Designing an Antibody Against a NifU C-Terminal Domain Protein

The target is a bacterial NIF system FeS cluster assembly protein containing a NifU C-terminal domain, and the sequence here may be just one domain of it.

Target sequence: MREKVETVLNKVRPALLADGGNVELVDVEDGVVKVRLTGACGSCPMSTRTLHLGVERVLRQEIPEIKALVAV

Starting antibody Fv: VH: EVKLVESGGGLVQPGGSLSLSCAASGFPFKYFEMTWVRQPPGKALEWLALIRNEDKDETTEYSASVKGRFTISRDNSQSILYLQMNALRAEDSATYYCTRAFFGPSALFYWGQGTTLTVSS VL: DIQMTQSPASLSVSVGETVTITCRATKNIDDDLAWYQQKQGRSPQLLVYAADHLKDGVPSRFSGSGSGTQFSLRINSLQSEDFGNYYCQHYYDPPYTFGGGTKLEIK

The two are predicted to dock like this:
Amino acid sequence: MREKVETVLNKVRPALLADGGNVELVDVEDGVVKVRLTGACGSCPMSTRTLHLGVERVLRQEIPEIKALVAV
Amino acid sequence: EVKLVESGGGLVQPGGSLSLSCAASGFPFKYFEMTWVRQPPGKALEWLALIRNEDKDETTEYSASVKGRFTISRDNSQSILYLQMNALRAEDSATYYCTRAFFGPSALFYWGQGTTLTVSS
Amino acid sequence: DIQMTQSPASLSVSVGETVTITCRATKNIDDDLAWYQQKQGRSPQLLVYAADHLKDGVPSRFSGSGSGTQFSLRINSLQSEDFGNYYCQHYYDPPYTFGGGTKLEIK
């Protein structure tokens, strides 16, 4: 699962960077994906919560067996 | 600094054809799903069509009202979105908006100024 | 196809009042719902996405709520710049249909 998750994150990272965000994979365990979300600044067009929801939606579409995305 | 600028609207007779374009700048165009939305004068917004990002093979979706008559396409090298409209009817008269989602399927974060099509005898 | 029923079709209210606009989907759309504002002669602008997330820069007097099939947009302490048209839209499965709109007029 970890390799599939990393592949999906790498595919969407250019779009995340363009909108002022980024994501780092921390861990994958028992269908739970743990990530670190970063933004360019506190007043960016994209909040950490927006990043979380967007990343989770894309991961679930590509990897339906994912149970949850957790941000650290 | 995301910019979407529509062009190509005008006056067309029923049964005619017209192509709209949307010049996109300020973002890496090929990574984003793009959408056309229209609004007839004094009426509600109507979702028309989307074309997915390059990574999803630029697959398309259409509303039933335009399927078979309209074709959405993109030129990723020039960052241009297109809408080819054939077999035009009076009810196709509207302002047409180029829009961009976030990444993947999402709300429409960015809207152009619109270009107006009038279909009249 | 999923249809969105928006109500009311119009409201006439005074500055300082609180208004609520509702939107109903014909099937479960989870929280894949957006609200847009459109002022006269302007393009629509996103206010709320994911049912209850304010887009950055939107005043906090706006709030969204709901999930599943029923959703609301609430405007507290209405300001003169808030009049115009409001639309909901789902983005669950294509086609991503809009509601019929709500015209908000100042009394």
């Amino acid at each position: 699962m970890r390799e599939k998750v990393e592949t999906v994150l790498n595919k969407v990272r250019p779009a995340l960077l363009a909108d002022g965000g980024n994501v780092e994979l921390v861990d994958v365990e028992d269908g739970v994906v743990k990530v670190r979300l970063t933004g360019a600044c506190g007043s960016c067009p994209m909040s950490t919560r927006t990043l979380h929801l967007g990343v989770e939606r894309v991961l679930r579409q590509e990897i339906p067996e994912i149970k949850a995305l957790v941000a650290v | 600094e995301v910019k979407l600028v529509e062009s190509g609207g005008g006056l067309v007779q029923p049964g005619g054809s017209l192509s709209l374009s949307c010049a996109a700048s300020g973002f890496p165009f090929k990574y984003f799903e793009m959408t056309w939305v229209r609004q007839p004068p004094g009426k509600a917004l109507e979702w028309l069509a989307l074309i997915r990002n390059e990574d999803k093979d630029e697959t398309t979706e259409y509303s039933a009202s335009v399927k078979g008559r309209f074709t959405i396409s993109r030129d990723n090298s020039q960052s241009i979105l297109y809408l080819q409209m054939n077999a035009l009817r009076a009810e196709d008269s509207a302002t047409y908006y180029c829009t961009r989602a976030f990444f993947g399927p999402s709300a429409l974060f960015y809207w152009g100024q619109g270009t107006t099509l009038t279909v009249s005898s | 196809d999923i249809q969105m029923t928006q109500s009311p079709a119009s409201l006439s209210v005074s500055v300082g009042e609180t208004v609520t606009i509702t939107c109903r989907a014909t099937k479960n759309i989870d929280d894949d719902l957006a609200w847009y504002q459109q002022k006269q002669g302007r393009s629509p602008q996103l206010l709320v996405y994911a049912a209850d997330h304010l887009k950055d820069g939107v005043p906090s007097r706006f709030s969204g709520s709901g999930s599943g099939t029923q959703f609301s947009l609430r405007i507290n302490s209405l300001q003169s710049e808030d009049f115009g048209n409001y639309y909901c839209q789902h983005y669950y499965d294509p086609p991503y249909t809009f509601g019929g709109g709500t015209k908000l007029e100042i009394k």

The site spans two helical stretches, K11 to D19 and R49 to E62, and the loop from C41 to S47. It mixes nonpolar residues such as A15, L16 and L53 with charged ones such as D19, R49 and R57.

Binder residues carry H: for the heavy chain or L: for the light chain, and target residues have no prefix. Numbering is sequential along each chain. Each variant is built on and compared with the reference, the best design so far. Every structure and every effect on binding here is computed, not measured.

1. Q: H:P105, in CDR-H3, touches Q61 and hydrogen-bonds through its backbone to R57. Is H:P105->L a better, worse or equivalent binder? A: A far better predicted binder, and the new reference. Leucine lies against L53 and G54, while H:F103 gains contact with V12 and a backbone hydrogen bond to D19. Leucine probably covers this nonpolar patch well, and losing proline may let the loop settle.

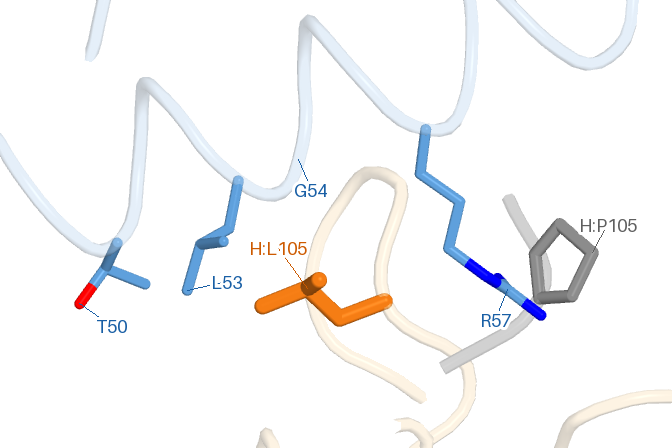
H:P105->L near T50, L53, G54 and R57, with the old binder laid onto the new pose, the old side chain gray, the new one orange and target residues blue. Dashes in these pictures mark polar contacts in a single prediction; the description keeps to bonds found in a majority of the models.

2. Q: H:F102 touches D19, M46, T50 and L51, H:F103 contacts both helices, and L:Y91 meets R57. Would H:F102->Y/H:F103->L/L:Y91->L be preferred over the reference? A: No, the reference is predicted to bind far better. The variant cannot be placed reliably, so contacts cannot explain the loss.

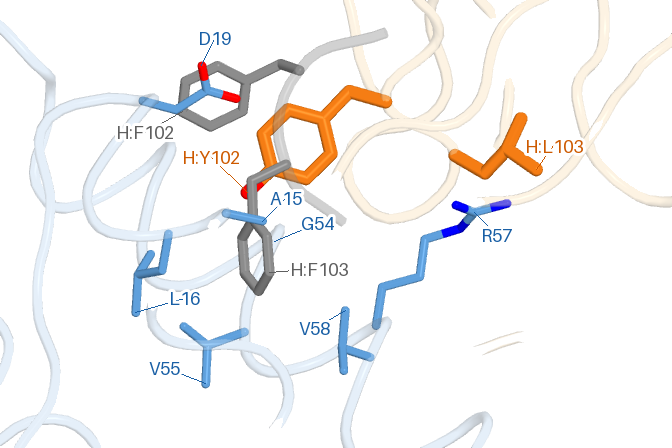
H:F102->Y/H:F103->L laid onto the earlier pose, near A15, L16, D19 and V58.

3. Q: H:F102 sits against D19 and T50, H:L105 covers L53 and G54, and L:Y92 grazes R57. What is the expected outcome of H:F102->E/H:L105->S/L:Y92->L? A: Binding is likely to be severely impaired. No dependable pose emerges. An acid near D19 and lost nonpolar cover are both plausible causes.

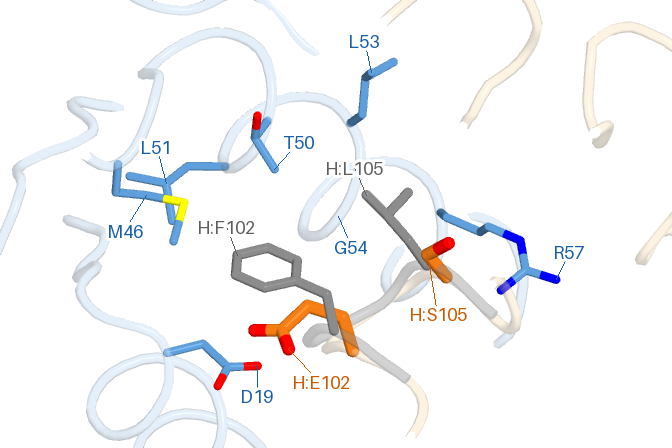
H:F102->E/H:L105->S laid onto the earlier pose, near D19, T50, L53 and G54.

4. Q: H:F109, in CDR-H3, has no consistent target contact. If we swap in H:F109->L, does the binder hold on differently? A: Yes, it loses much of its predicted hold. Leucine reaches P45, but H:F102 and H:F103 lose packing against D19, and H:G104 loses its backbone bond to R57. The ring may brace the loop.

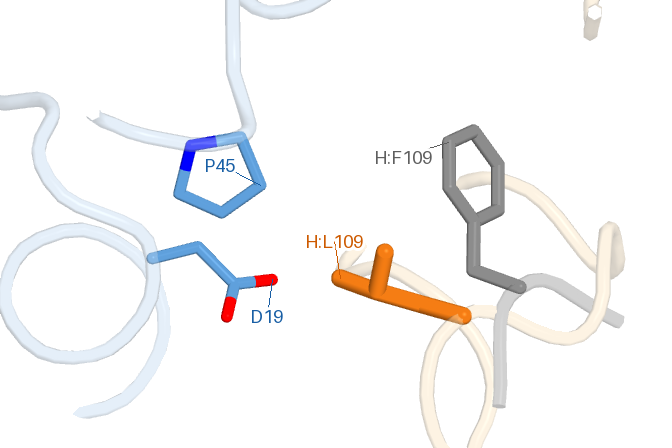
H:F109->L with D19 and P45.

5. Q: H:S106 hydrogen-bonds to R57, while L:H53, in CDR-L2, hydrogen-bonds to R49 and touches L53. Is it true that H:S106->A/L:H53->Y would leave binding unaffected? A: No, predicted binding rises, and this becomes the reference. Alanine only brushes R57, and tyrosine rests on R49 and L53. Better packing may outweigh the lost hydrogen bonds, though neither substitution can be credited alone.

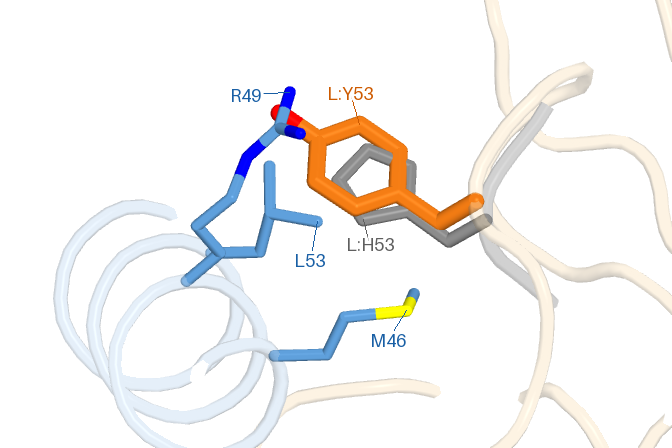
L:H53->Y with M46, R49 and L53.

6. Q: The backbone of H:G104 bonds to R57. Does H:G104->D strengthen or weaken the complex? A: It greatly weakens the modelled complex. Aspartate bonds to the V58 backbone instead, and the salt bridge from H:K56 to E62 disappears. A side chain here probably shifts the fit.

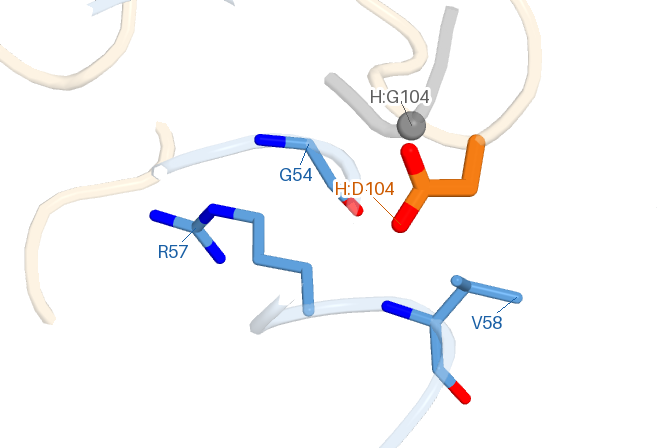
H:G104->D with G54, R57 and V58.

7. Q: H:D55, in CDR-H2, touches K11. Is H:D55->E better, worse or equivalent? A: About equivalent in predicted binding, so the reference stays. The longer acid forms a salt bridge with K11, while H:Y31 loses contact with A15. Competition from water may limit what the bridge is worth.

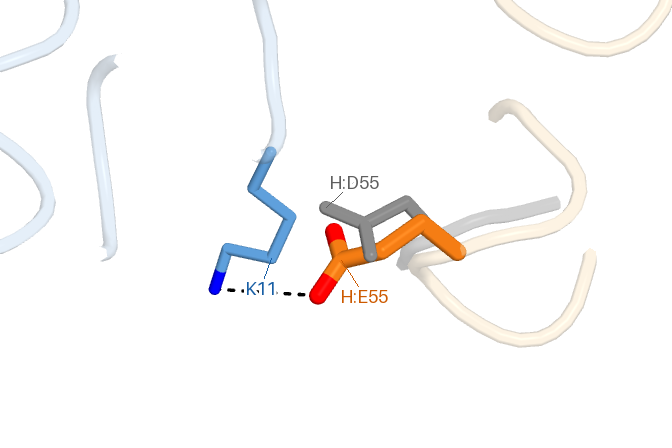
H:D55->E with K11.

8. Q: L:Y53 rests on R49 and L53, and L:D56 skims C44, M46 and S47. Would L:Y53->K/L:D56->N be preferred for engaging the target? A: No, computed binding strongly favors the reference. Asparagine touches M46, and lysine keeps tyrosine's neighbors but brings positive charge close to R49. Repulsion is a reasonable suspect, although it is not isolated.

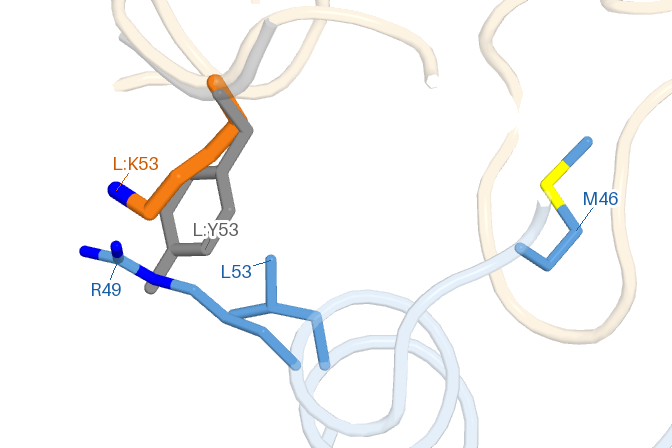
L:Y53->K with M46, R49 and L53.

9. Q: H:F102 touches D19, T50 and L51, while H:F103 spans both helices and bonds to D19. What should we expect from H:F102->L/H:F103->N? A: Predicted binding is greatly impaired. Leucine meets D19 and M46, and asparagine keeps only V12 and A15. The lost backbone bond to D19 may matter, as may a polar amide in nonpolar surroundings.

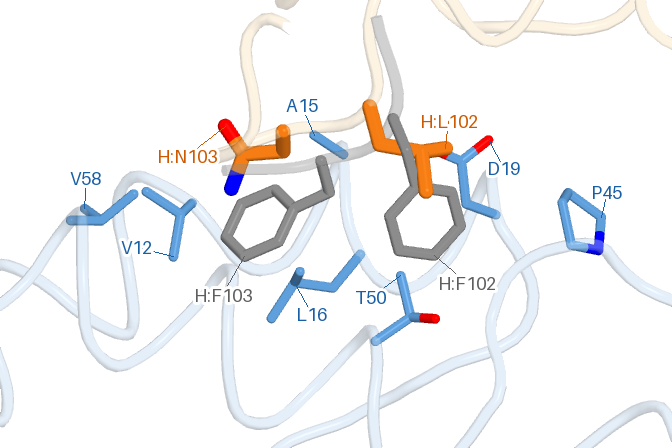
H:F102->L/H:F103->N with V12, A15, L16, D19 and T50.

10. Q: H:F103 bridges the helices, framework residue L:Y49 hydrogen-bonds to T50, and L:D56 skims the target loop. With H:F103->A/L:Y49->L/L:D56->Q, does the binder hold on differently? A: Yes, it is predicted to hold on better and becomes the reference. Alanine keeps A15, L16 and the backbone bond to D19, leucine grazes T50 and L53, and glutamine bonds to the G42 backbone. L:Y53 gains a bond to S47, and H:F102 reaches P45. Closer engagement of the target loop may repay the loss of both rings.

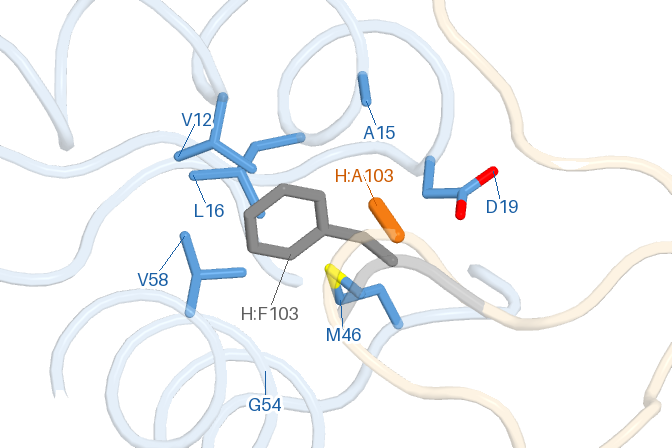
H:F103->A with V12, A15, L16, D19 and V58.

11. Q: H:F32, in CDR-H1, covers A15, A18 and D19, L:D52 grazes R49, and L:Y96 hydrogen-bonds to R57. Would H:F32->Y/L:D52->N/L:Y96->D leave binding unaffected? A: No, predicted binding drops sharply. The new tyrosine bonds to D19 and the A15 backbone, but neither light-chain position keeps a steady contact. Losing the R57 bond and A18 packing may outweigh those gains.

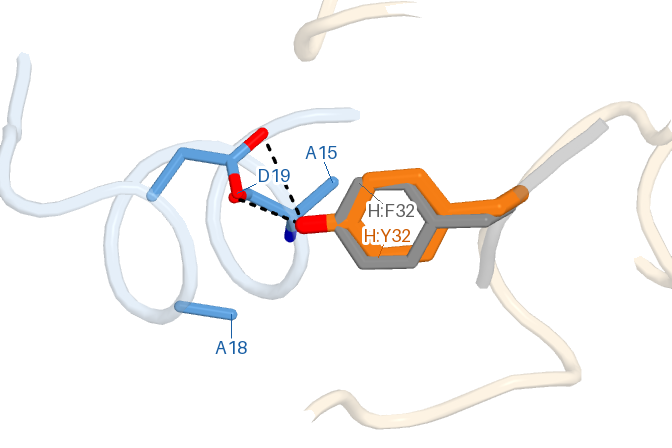
H:F32->Y with A15, A18 and D19.

12. Q: H:F32 covers A15, A18 and D19, H:L105 covers L53 and G54, and L:Y53 engages S47 and R49. Does H:F32->L/H:L105->M/L:Y53->G strengthen or weaken the complex? A: It weakens the modelled complex greatly. Methionine preserves its position's contacts, but H:L32 keeps only A15 and glycine scarcely reaches R49. Lost aromatic packing seems the likelier cause.

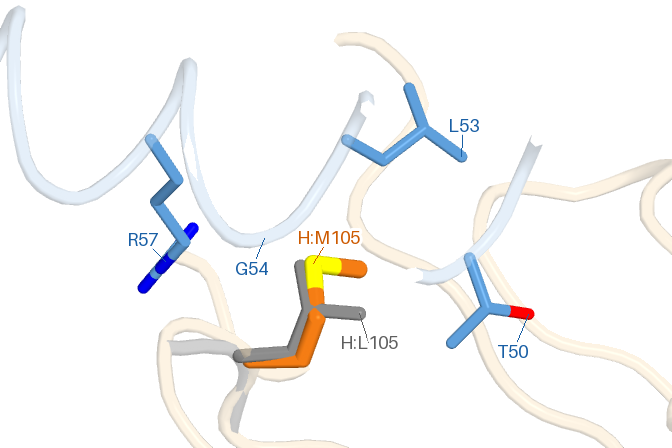
H:L105->M with T50, L53, G54 and R57.

13. Q: H:A101 lightly touches D19. Is H:A101->S better, worse or equivalent? A: A worse predicted binder. Serine makes no lasting contact, and neighboring H:F102 trades P45 for D19 and M46. The hydroxyl may act indirectly by disturbing CDR-H3.

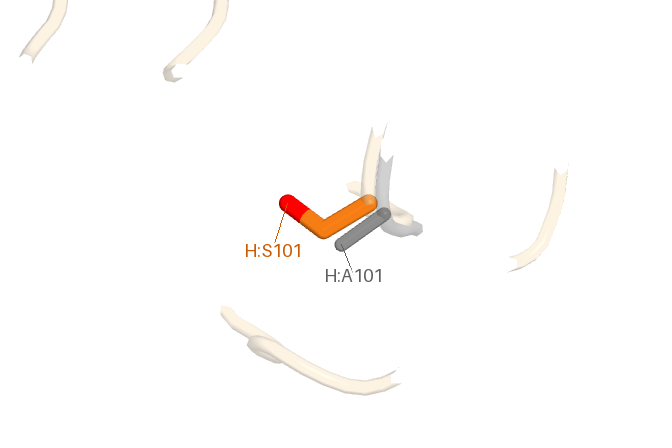
H:A101->S, with no target residue close enough to draw.

14. Q: H:A103 nestles against A15 and L16, with its backbone bonded to D19. Would H:A103->E be preferred? A: No, the reference is expected to bind better. Glutamate touches V12, A15 and L16 but loses the D19 bond, and L:Y96 releases R57. A charge probably fits poorly among nonpolar residues beside another acid.

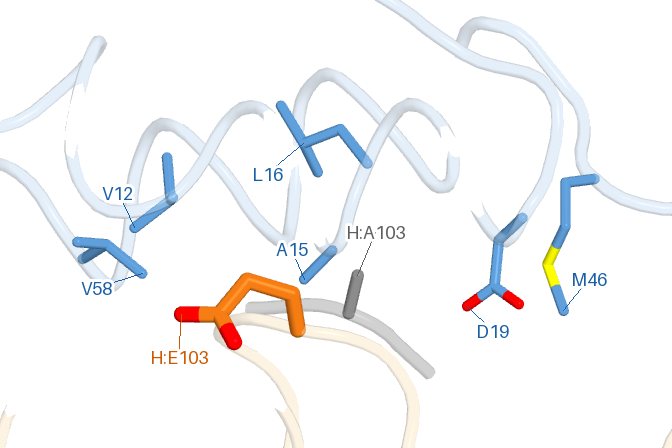
H:A103->E with V12, A15, L16 and D19.

15. Q: L:Y53 bonds to S47 and leans on R49, while L:Y91 brushes R57. What is the expected outcome of L:Y53->H/L:Y91->L? A: Likely comparable to the reference, which stays. Histidine bonds to S47 and T50 and touches R49 and L53, leucine makes no steady contact, and L:Q56 loses its G42 bond. Gains and losses may cancel.

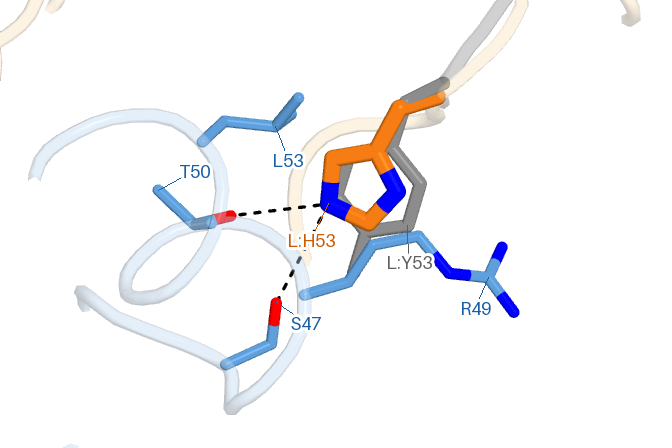
L:Y53->H with S47, R49, T50 and L53.

16. Q: H:P28 touches A18, H:A106 grazes R57, and L:Q56 bonds to G42. If we swap in H:P28->L/H:A106->K/L:Q56->V, does the hold change? A: Yes, the predicted hold is far weaker. The pose is too uncertain to assign a cause, though valine cannot form glutamine's side-chain bond and lysine might repel R57.

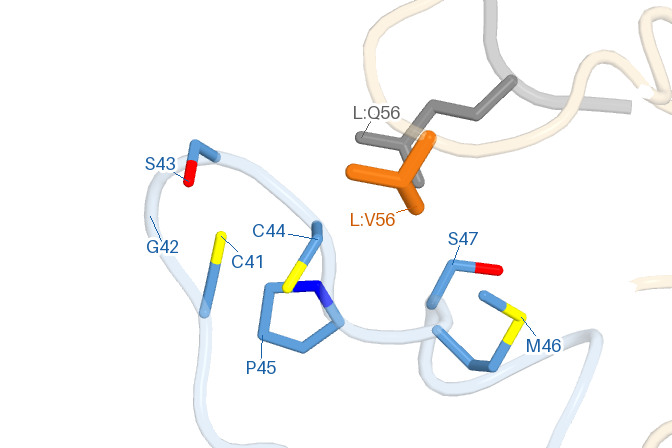
L:Q56->V with the target loop from C41 to S47.

17. Q: H:K56 forms a salt bridge with E62, and L:Y53 engages S47 and R49. Is it true that H:K56->R/L:Y53->E would leave binding unaffected? A: Yes, predicted binding is essentially unchanged, and the reference stays. Arginine keeps the E62 bridge and bonds to Q61, while glutamate keeps the S47 bond and pairs with R49. The added polar contacts may only repay the cost of shedding water.

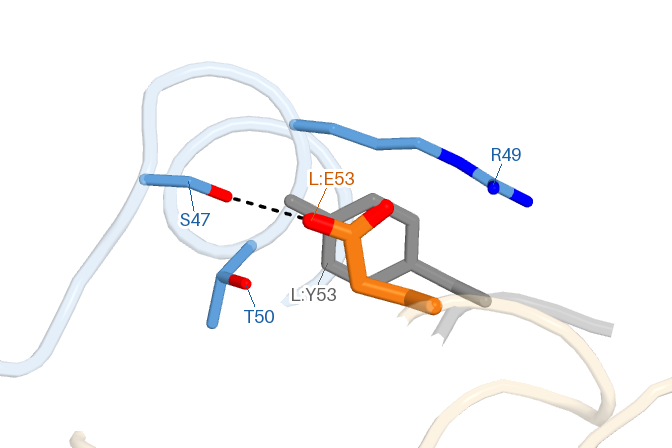
L:Y53->E with S47, R49 and T50.

18. Q: H:G104 holds R57 through its backbone. Does H:G104->H strengthen or weaken the complex? A: It greatly weakens the computed complex. Histidine keeps that bond, adds one to the V12 backbone and touches V12, A15, L16 and V58. These contacts do not explain the loss, but, as with aspartate, the loop may need glycine's small size or flexibility.

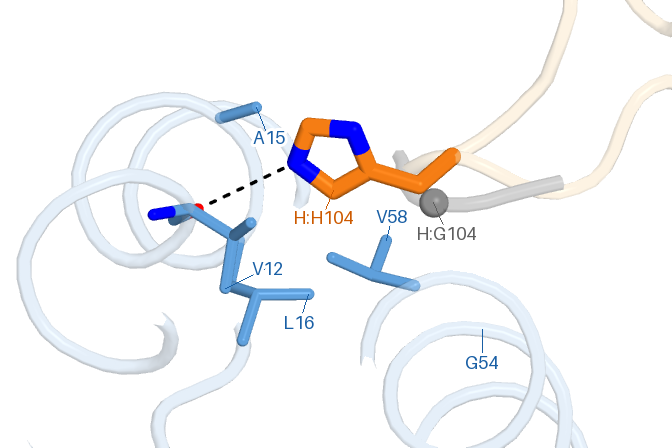
H:G104->H with V12, A15, L16, G54 and V58.

The best design is variant 10, predicted to bind far better than the start. It carries H:F103->A/H:P105->L/H:S106->A/L:Y49->L/L:H53->Y/L:D56->Q.

Final design: VH: EVKLVESGGGLVQPGGSLSLSCAASGFPFKYFEMTWVRQPPGKALEWLALIRNEDKDETTEYSASVKGRFTISRDNSQSILYLQMNALRAEDSATYYCTRAFAGLAALFYWGQGTTLTVSS VL: DIQMTQSPASLSVSVGETVTITCRATKNIDDDLAWYQQKQGRSPQLLVLAADYLKQGVPSRFSGSGSGTQFSLRINSLQSEDFGNYYCQHYYDPPYTFGGGTKLEIK

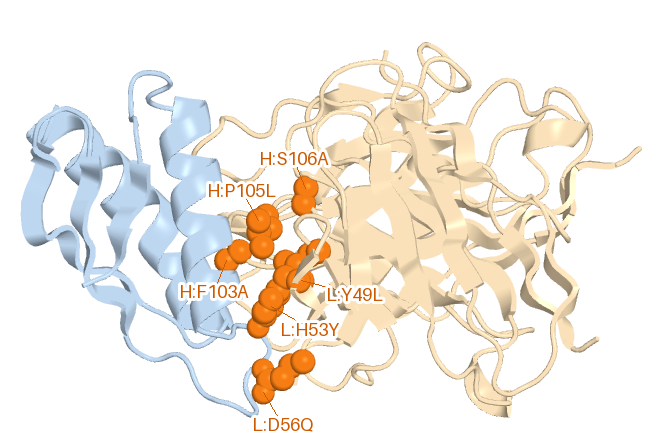
The final complex, with the target pale blue, the binder pale orange and side chains that differ from the start as orange spheres.

What does this target want from a binder? The predictions favor a largely nonpolar CDR-H3 whose backbone bonds to D19 through H:A103 and to R57 through H:G104. The clearest gain is leucine at H:105, over L53 and G54. Single substitutions also support keeping H:A101, H:G104 and H:F109, while H:103 can do without a ring in the final setting.

Around this core, the favored design keeps the aromatic H:F32, H:F102 and L:Y96 and reaches G42 with the amide of L:Q56, although the evidence for each comes from combined substitutions. H:R100 and H:K56 supply positive partners for D19 and E62. At L:53, tyrosine, histidine and glutamate all bond to S47 and appear acceptable.

The predictions argue against side chains at H:104, polar replacements at H:101 or H:103 and, less certainly, positive charge near R49 or R57. They tend to favor preserving the fit of CDR-H3 over simply adding contacts.